The target is the substrate-binding domain of an ABC-type glycine betaine transport system: MDNSRRSFLRSAAAIGVASTAGCTSLVGSGGGGAGSITIGSKRFAEQEILAHMSIIALEENTDLEVVDETGLGGTSQNVNALKNGEIDSYWTYTGTLWHQILGESEVIADPETIYDRAEAAAEEKWGLTLTEPSKADATWTIIARPDWANDTGIETISDFAGYINEGNTDFTFVSYTEYAEREDGLPALISDYDIEQSMWDEVSLKKVGYGGLNYQILNDDQAVATSGWQTQPQIFRYDLQILEDDRDHFSAYDIVPIIHQDFIEEHPEVEETLDAVAPTVTTEKMQKMNLDASIEDKEPSSVAREHLKSEGLI

The starting design is a 66-residue minibinder: MEKTFEEYLEEMKEIKEDMEEGEEQNPNYDHKTEAFFNEKAREIMEYVKENFSKEEFIEVAKVYYE

Modelled complex:
């Protein structure tokens, strides 16, 4: 009895070790090895939709096992997981990579320039590279009611500044509290566009938390403009006017996959798949998908699948 | 006019909601965003700790940490 129990366990372990060692060697080559790819994301709808686009497209177009680590955490959690090989790829933003991950202070508004510099630095430091960027722009700006923008002729942030400096201050601007109160937020925009502080002090400034309240205030005619990022679903929902940042105050935030160079050298089909997906994602399409997931409560994976189908990628 | 405990409690609830909604929606939510909310919360908790009861401090702290 003791002999047969020991013999059975040793025989099962030996057989399992031989088979597992072979399979484990292939899978265990550090996430960049044969057999699997792990996809992470941040915890919000845009990130989960994009991660599921990668997952679904990779499942359909490669032989890799695709491991879902969506909703892993914030920027630090995803970057550390990427560096440690716990995930193989996630969708980042060029401005996030440049400013937060690389720690660079230079504002770079040109999307190709920030992409090239951020990629080069990430490659040198960590062997991480970018694939083809999407056409979705998550850059921060001022967003206005279209009727007010048309009536005033405001198309740029300089037009907005000039309007205020001429003494036109009888309106309400609504801002996220955090943006309005950080010195490098709204106060820096006011300074960089030479908006006279005495004129700005006459504007009614409403402060609200994150969520939809700033856009509800716009839609209810209680403010004419707000600040935010260009992939917000309410821009699509309410057909809002994006003002051009004509003085290059904001760095560009193009949405782009980040991955280990060694991984795509070993698995060129991954790069090919991601490069086919990314250019199909435009700012307007990202806004609409964010609306579907965040406001209409559709599953991010269903939203991603429908996008890939509509683009003929699956 | 000095704020009441109830006003500080409401401010903490607003900070918590704002932090959670920002994390769920803002693609630019980062360590600086998190630091802004943590500092606002810390200021409230320290003031409440010094000026109100232990039970009131625990109530405010639970809003932020839970």

The site combines aromatic target residues (Phe44, Tyr93, Tyr210, Trp229, Tyr253) with a charged patch (Glu178, Glu181, Arg182). The binder's first helix lies by target residues 209 to 211, the following loop reaches in among the aromatics, and the second helix covers the charged patch. Every structure and binding effect described here is computed, not measured.

## Round 1: G22Y

G22Y appears strongly detrimental to predicted binding. Gly22, in the binder's first helix, only grazes the target's Tyr210, and with tyrosine there the binder has no reliable placement. A likely reading is that the helix passes too close to the target to accommodate a ring.

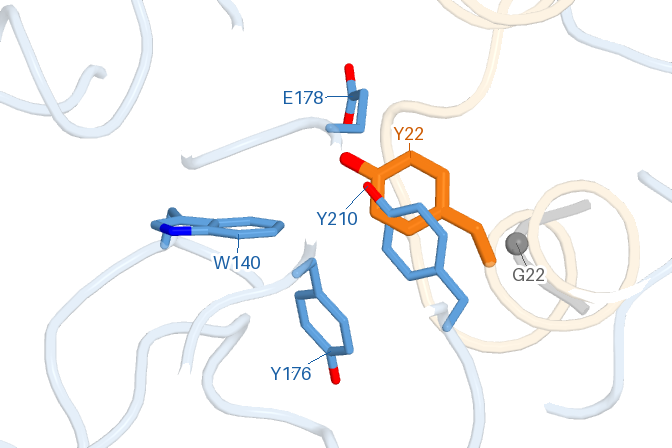
G22Y overlaid on the earlier design's pose near target Trp140, Tyr176, Glu178 and Tyr210, with the old side chain gray, the new one orange and target residues blue. Only one of the repeated predictions is pictured each time, with dashes for its possible hydrogen bonds; some don't hold up in repeat predictions, and the text doesn't count them.

## Round 2: G22V and Y29F

With G22V and Y29F in place, predicted binding falls. Binder loop residue Tyr29 has no stable target contact to lose, and the variant's position is too uncertain to reveal new ones. Crowding at position 22 would fit round 1, but the two replacements cannot be separated.

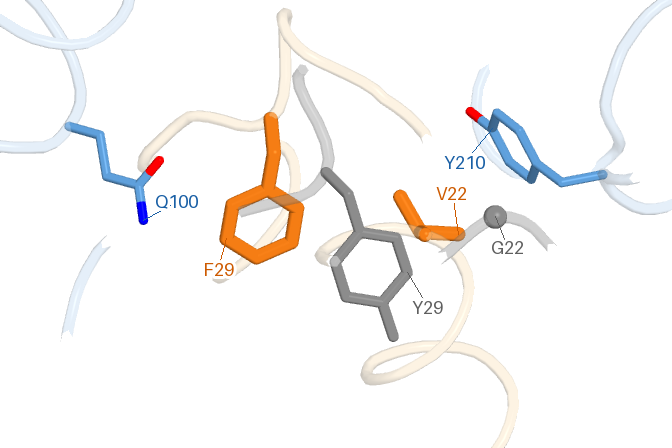
Y29F and G22V, with target Gln100 and Tyr210.

## Round 3: N26L, P27S and N28E

My read on N26L, P27S and N28E: probably a large loss in affinity. In the starting loop, Asn26 hydrogen-bonds to the target's Tyr210, Pro27 rests against its Phe44, Tyr93 and Trp229, and Asn28 meets its Tyr253. The variant has no dependable binding position. Removing an amide, loosening the backbone and adding a charge could each contribute.

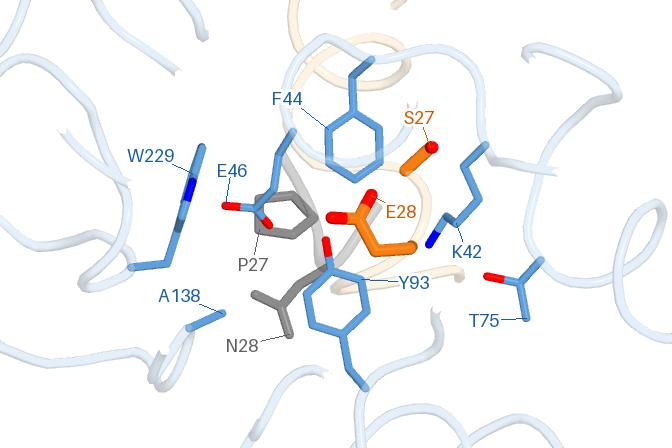
P27S and N28E overlaid on the earlier design's pose, near target Phe44, Tyr93, Ala138 and Trp229.

## Round 4: D18L

Introduced into this binder, D18L is a predicted setback for binding. Asp18, in the first helix, sits against the target's Gly209 and hydrogen-bonds to the backbone of its Tyr210. The leucine variant cannot be placed with confidence. Leucine is similar in size but its side chain cannot hydrogen-bond, which suggests that polarity matters here.

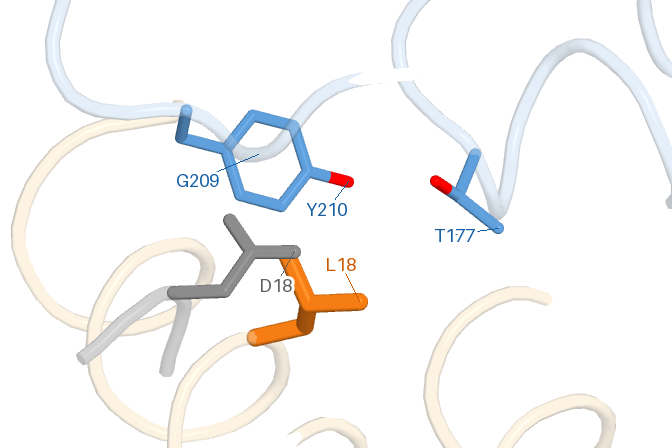
D18L, with target Thr177, Gly209 and Tyr210.

## Round 5: G22I and E24F

In the G22I and E24F variant, modelled binding is weaker than in the current lead, still the starting design. The binder's Gly22 and Glu24 only brush the target's Tyr210 and Phe44, respectively, and enlarging both leaves the docking uncertain. Bulk at position 22 is again a suspect, though E24F may share responsibility.

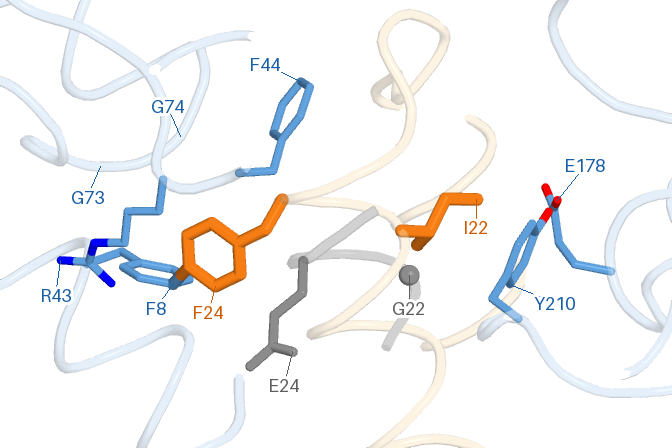
E24F and G22I, with target Arg43, Phe44, Glu178 and Tyr210.

## Round 6: N28H

N28H appears beneficial to predicted binding. Where the binder's Asn28 lies against the target's Tyr253 alone, histidine also reaches Thr139, Trp140 and Trp229 and hydrogen-bonds to the backbone of Ala138. Its flat, polar ring plausibly suits a pocket offering both aromatic walls and a backbone partner. Although binder Asn26 loses its packing against target Tyr210, this variant becomes the current lead.

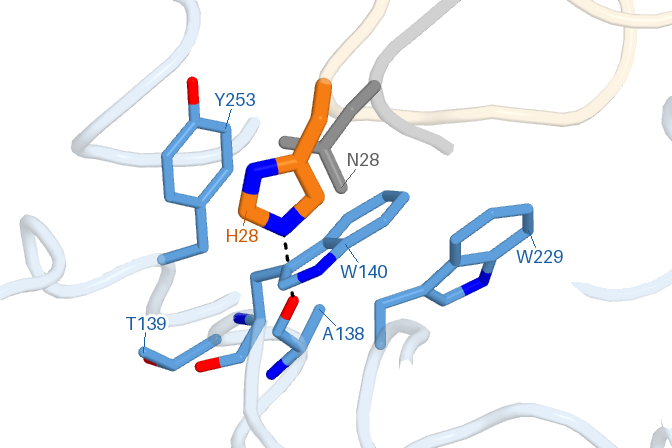
N28H, with target Ala138, Thr139, Trp140, Trp229 and Tyr253.

## Round 7: Y29K and K49F

With Y29K and K49F in place, predicted binding rises, and both are carried forward. Binder position 29 skims the target's Gln100 before and after, while position 49, in the second helix, makes no lasting contact.

Elsewhere, binder Phe36 gains contact with target Thr177, binder Asp18 and Phe37 stop packing against target Tyr210, and binder Asp30 approaches the target's like-charged Glu178. These mixed shifts do not explain the gain.

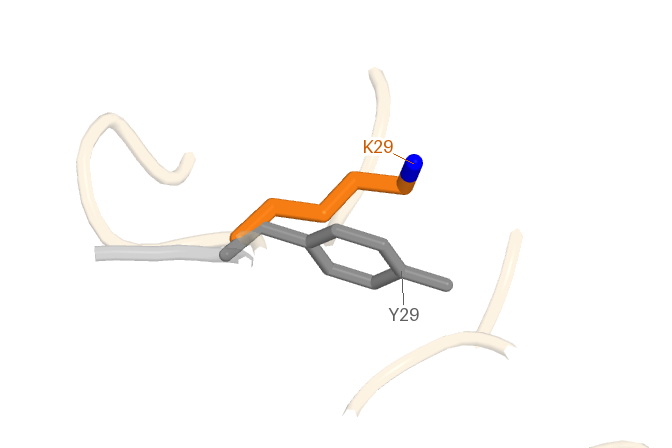
Y29K, with no target residue close enough to be drawn.

## Round 8: E50D

My read on E50D: probably no real difference in affinity. Neither glutamate nor the shorter aspartate engages the target from this spot in the binder's second helix, and the charge is unchanged. The current lead keeps Glu50.

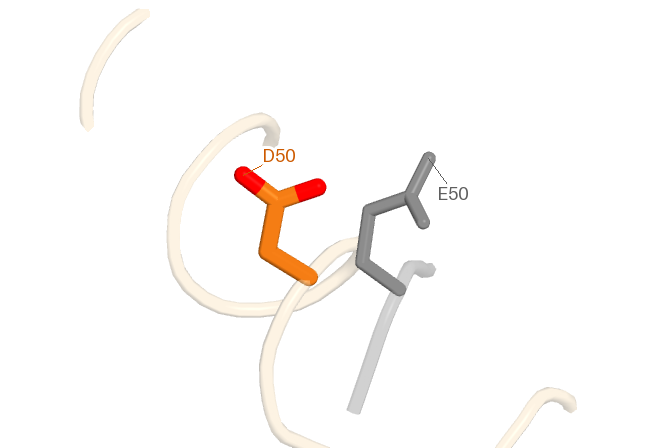
E50D, with no target residue near enough to show.

## Round 9: N26M, E50D and Y65F

Introduced together, N26M, E50D and Y65F are a major setback for predicted binding. The binder's Met26 lies against the target's Tyr210 and Trp229 but lacks the hydrogen bond that Asn26 makes to Tyr210. Binder positions 50 and 65, the latter in the third helix, have no consistent target contact. The missing bond is the likeliest cause, though this combination does not isolate it.

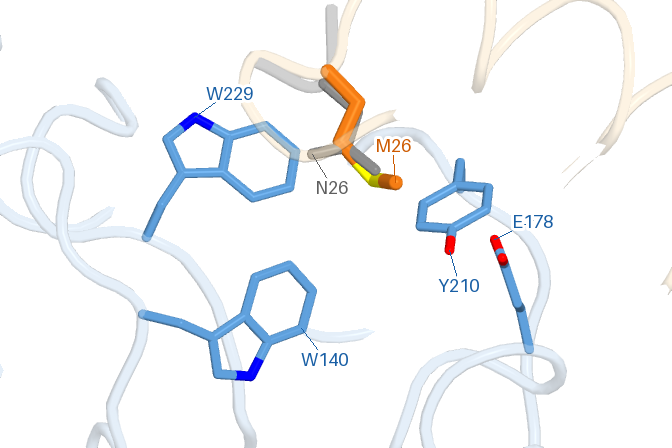
N26M, with target Trp140, Glu178, Tyr210 and Trp229.

## Round 10: K29F, T33S and Y65F

In the K29F, T33S and Y65F variant, modelled binding is stronger than in the current lead, so all three are kept. In the binder's second helix, Ser33 retains threonine's hydrogen bonds to the target's Glu178 and Arg182 while shedding its packing against Glu178. Binder Phe29 lightly touches target Gln100 and now Glu178, and Phe65 remains uninvolved.

No single replacement can take the credit. Phe29 and Phe65 each appeared earlier in a losing combination, a reminder that a group's outcome says little about each member.

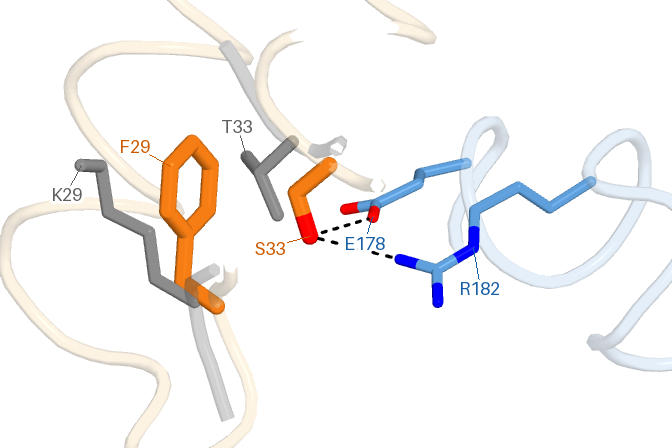
T33S and K29F, with target Glu178 and Arg182.

## Round 11: F37N

F37N appears highly detrimental to predicted binding. Phe37, in the binder's second helix, presses against the target's Glu178, which asparagine hardly reaches. The binder also loses the packing of Gln25 on target Trp229 and of Phe36 on target Thr177. A new hydrogen bond from binder Glu14 to Thr177 and renewed packing of binder Asp18 on target Tyr210 do not compensate. The large ring may help seat the whole binder.

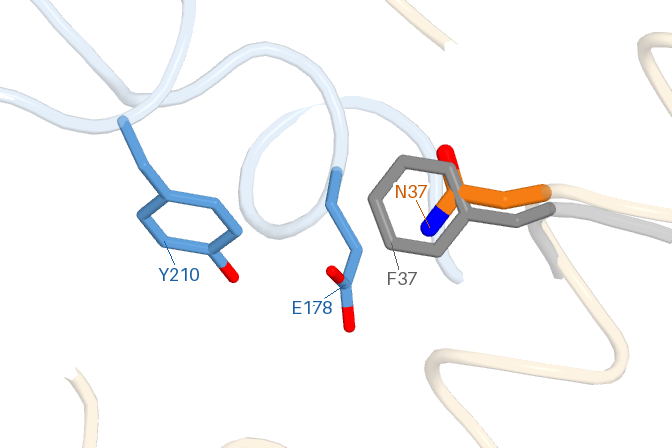
F37N, with target Glu178 and Tyr210.

## Round 12: G22P, P27A and S33A

With G22P, P27A and S33A in place, predicted binding falls sharply. The binder's Pro22 packs against the target's Tyr210, but proline tends to distort helices. Binder Ala27 keeps a backbone hydrogen bond to target Thr96 and contact with Tyr93, yet loses Trp229. Binder Ala33 has no hydroxyl for target Glu178 and Arg182, and binder Asn26 also loses its hydrogen bond to Tyr210. Any of these changes could contribute.

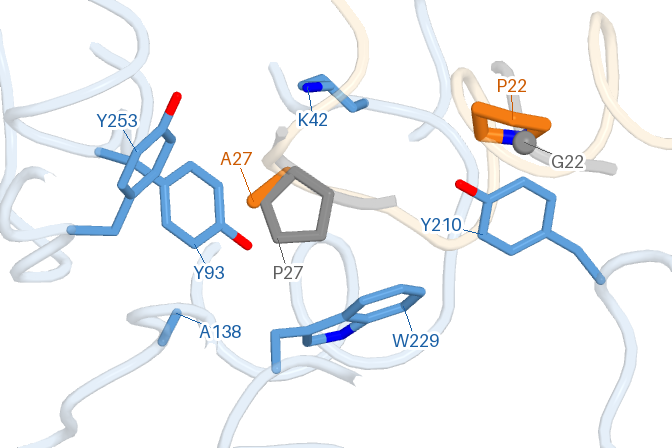
P27A and G22P, with target Tyr93, Tyr210, Trp229 and Tyr253.

## Round 13: N26M

My read on N26M alone: probably a loss in affinity. Methionine preserves the binder loop's packing against the target's Tyr210 and Trp229 and adds Trp140, but gives up the hydrogen bond to Tyr210. That bond seems worth more than extra nonpolar contact, a reading consistent with rounds 3 and 9.

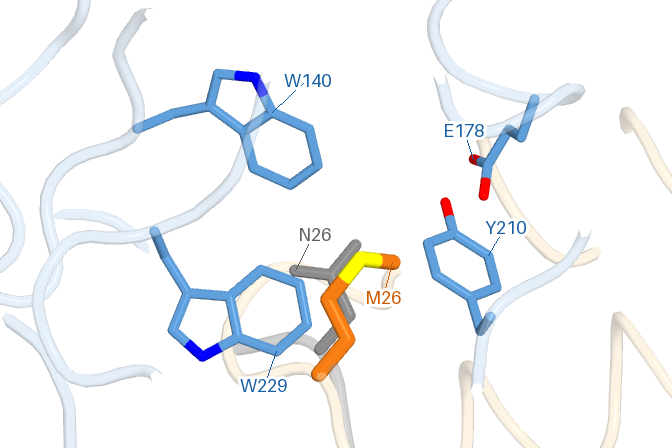
N26M, shown beside target Trp140, Glu178, Tyr210 and Trp229.

## Round 14: E24R, D30S and F37M

Introduced into this binder, E24R, D30S and F37M are a predicted setback for binding. In the current lead, Glu24 forms a salt bridge with the target's Arg43, and Asp30 forms one with its Arg182 while resting on its Gln100. Arginine reverses the first charge and serine removes the second, leaving only glancing contacts. Binder Met37 still meets target Glu178. The lost charge pairing is a plausible cause, but cannot be separated from F37M.

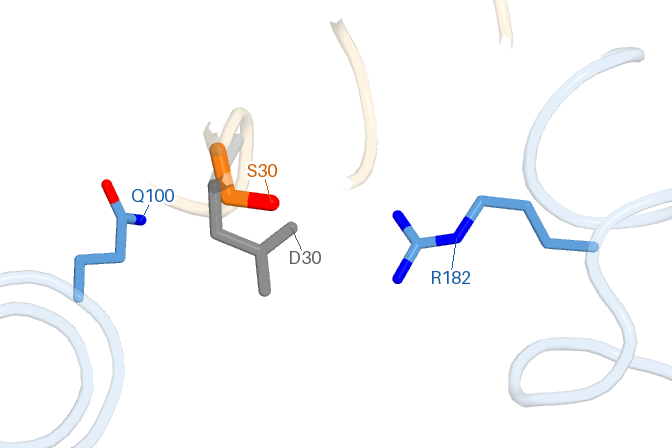
D30S, with target Gln100 and Arg182.

## Round 15: Q25M

In the Q25M variant, modelled binding is about as strong as in the current lead. At the end of the binder's first helix, Gln25 lies against the target's Trp229, and methionine extends that contact to Tyr210 and Gly211. Touching more of the target brings no clear predicted benefit, and Gln25 stays.

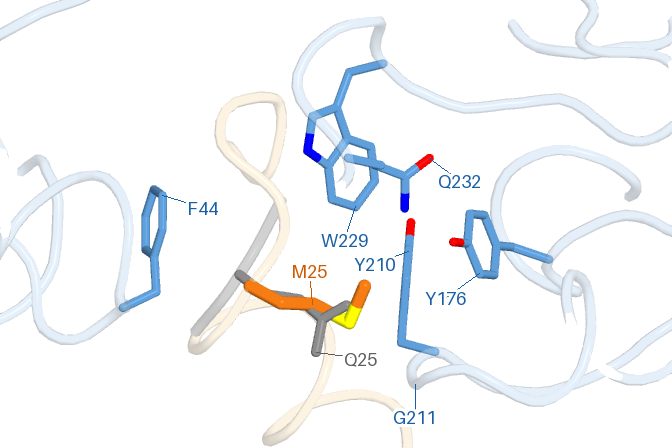
Q25M, with target Phe44, Tyr210, Gly211 and Trp229.

## Round 16: F37M

F37M alone appears detrimental to predicted binding. Methionine still contacts the target's Glu178, and binder Asp18 regains packing on target Tyr210. However, the binder's Gln25, Asn26 and Phe36 lose their packing against target Trp229, Tyr210 and Thr177, respectively. The loss is milder than with asparagine, suggesting that nonpolar bulk helps but a rigid ring seats the binder better. It also means that F37M might account for round 14 by itself.

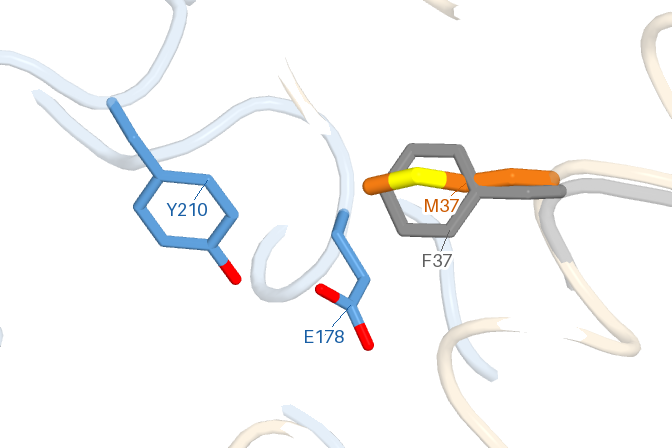
F37M, with target Glu178 and Tyr210.

## The resulting design

The best design is the lead from round 10: MEKTFEEYLEEMKEIKEDMEEGEEQNPHFDHKSEAFFNEKAREIMEYVFENFSKEEFIEVAKVYFE

It differs from the start by N28H, Y29F, T33S, K49F and Y65F. Its predicted binding is far better, and its interface is modelled with confidence.

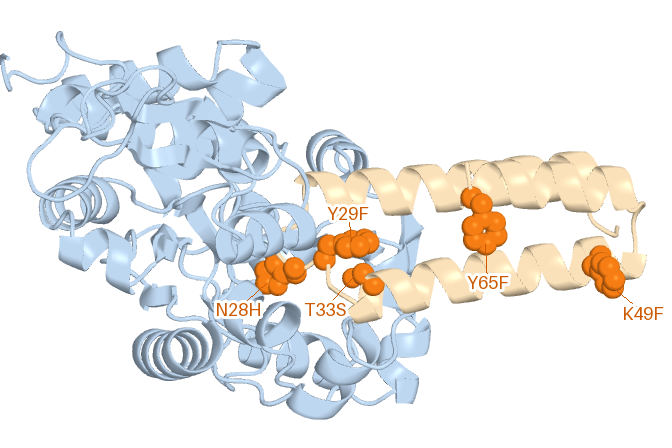
The whole final complex, with the target pale blue, the binder pale orange and side chains that differ from the start as orange spheres.

## What this target wants from a binder

The predictions favor a binder loop that combines packing with well-placed hydrogen bonds. Single replacements support histidine at 28, reaching the target's Ala138 backbone and Trp140, and asparagine at 26, bonding to its Tyr210. They also support aspartate at binder position 18, against the target backbone, and phenylalanine at 37, over target Glu178. Glycine is the safest choice at binder position 22, where every variant with a larger residue fares worse, though only tyrosine is tried alone.

Evidence from combined replacements more tentatively favors binder Pro27 against the target's aromatics, a small hydroxyl side chain at 33, and acids at 24 and 30 facing target arginines. Binder Phe36 covers the charged patch, and Lys32 and Lys40 pair with target Asp184 and Glu181, but these three are untested. Binder positions 25 and 50 tolerate the similar-sized residues tried.

Above all, the predictions argue against crowding position 22, giving up the ring at 37, and trading hydrogen-bonding side chains at 18 or 26 for nonpolar ones.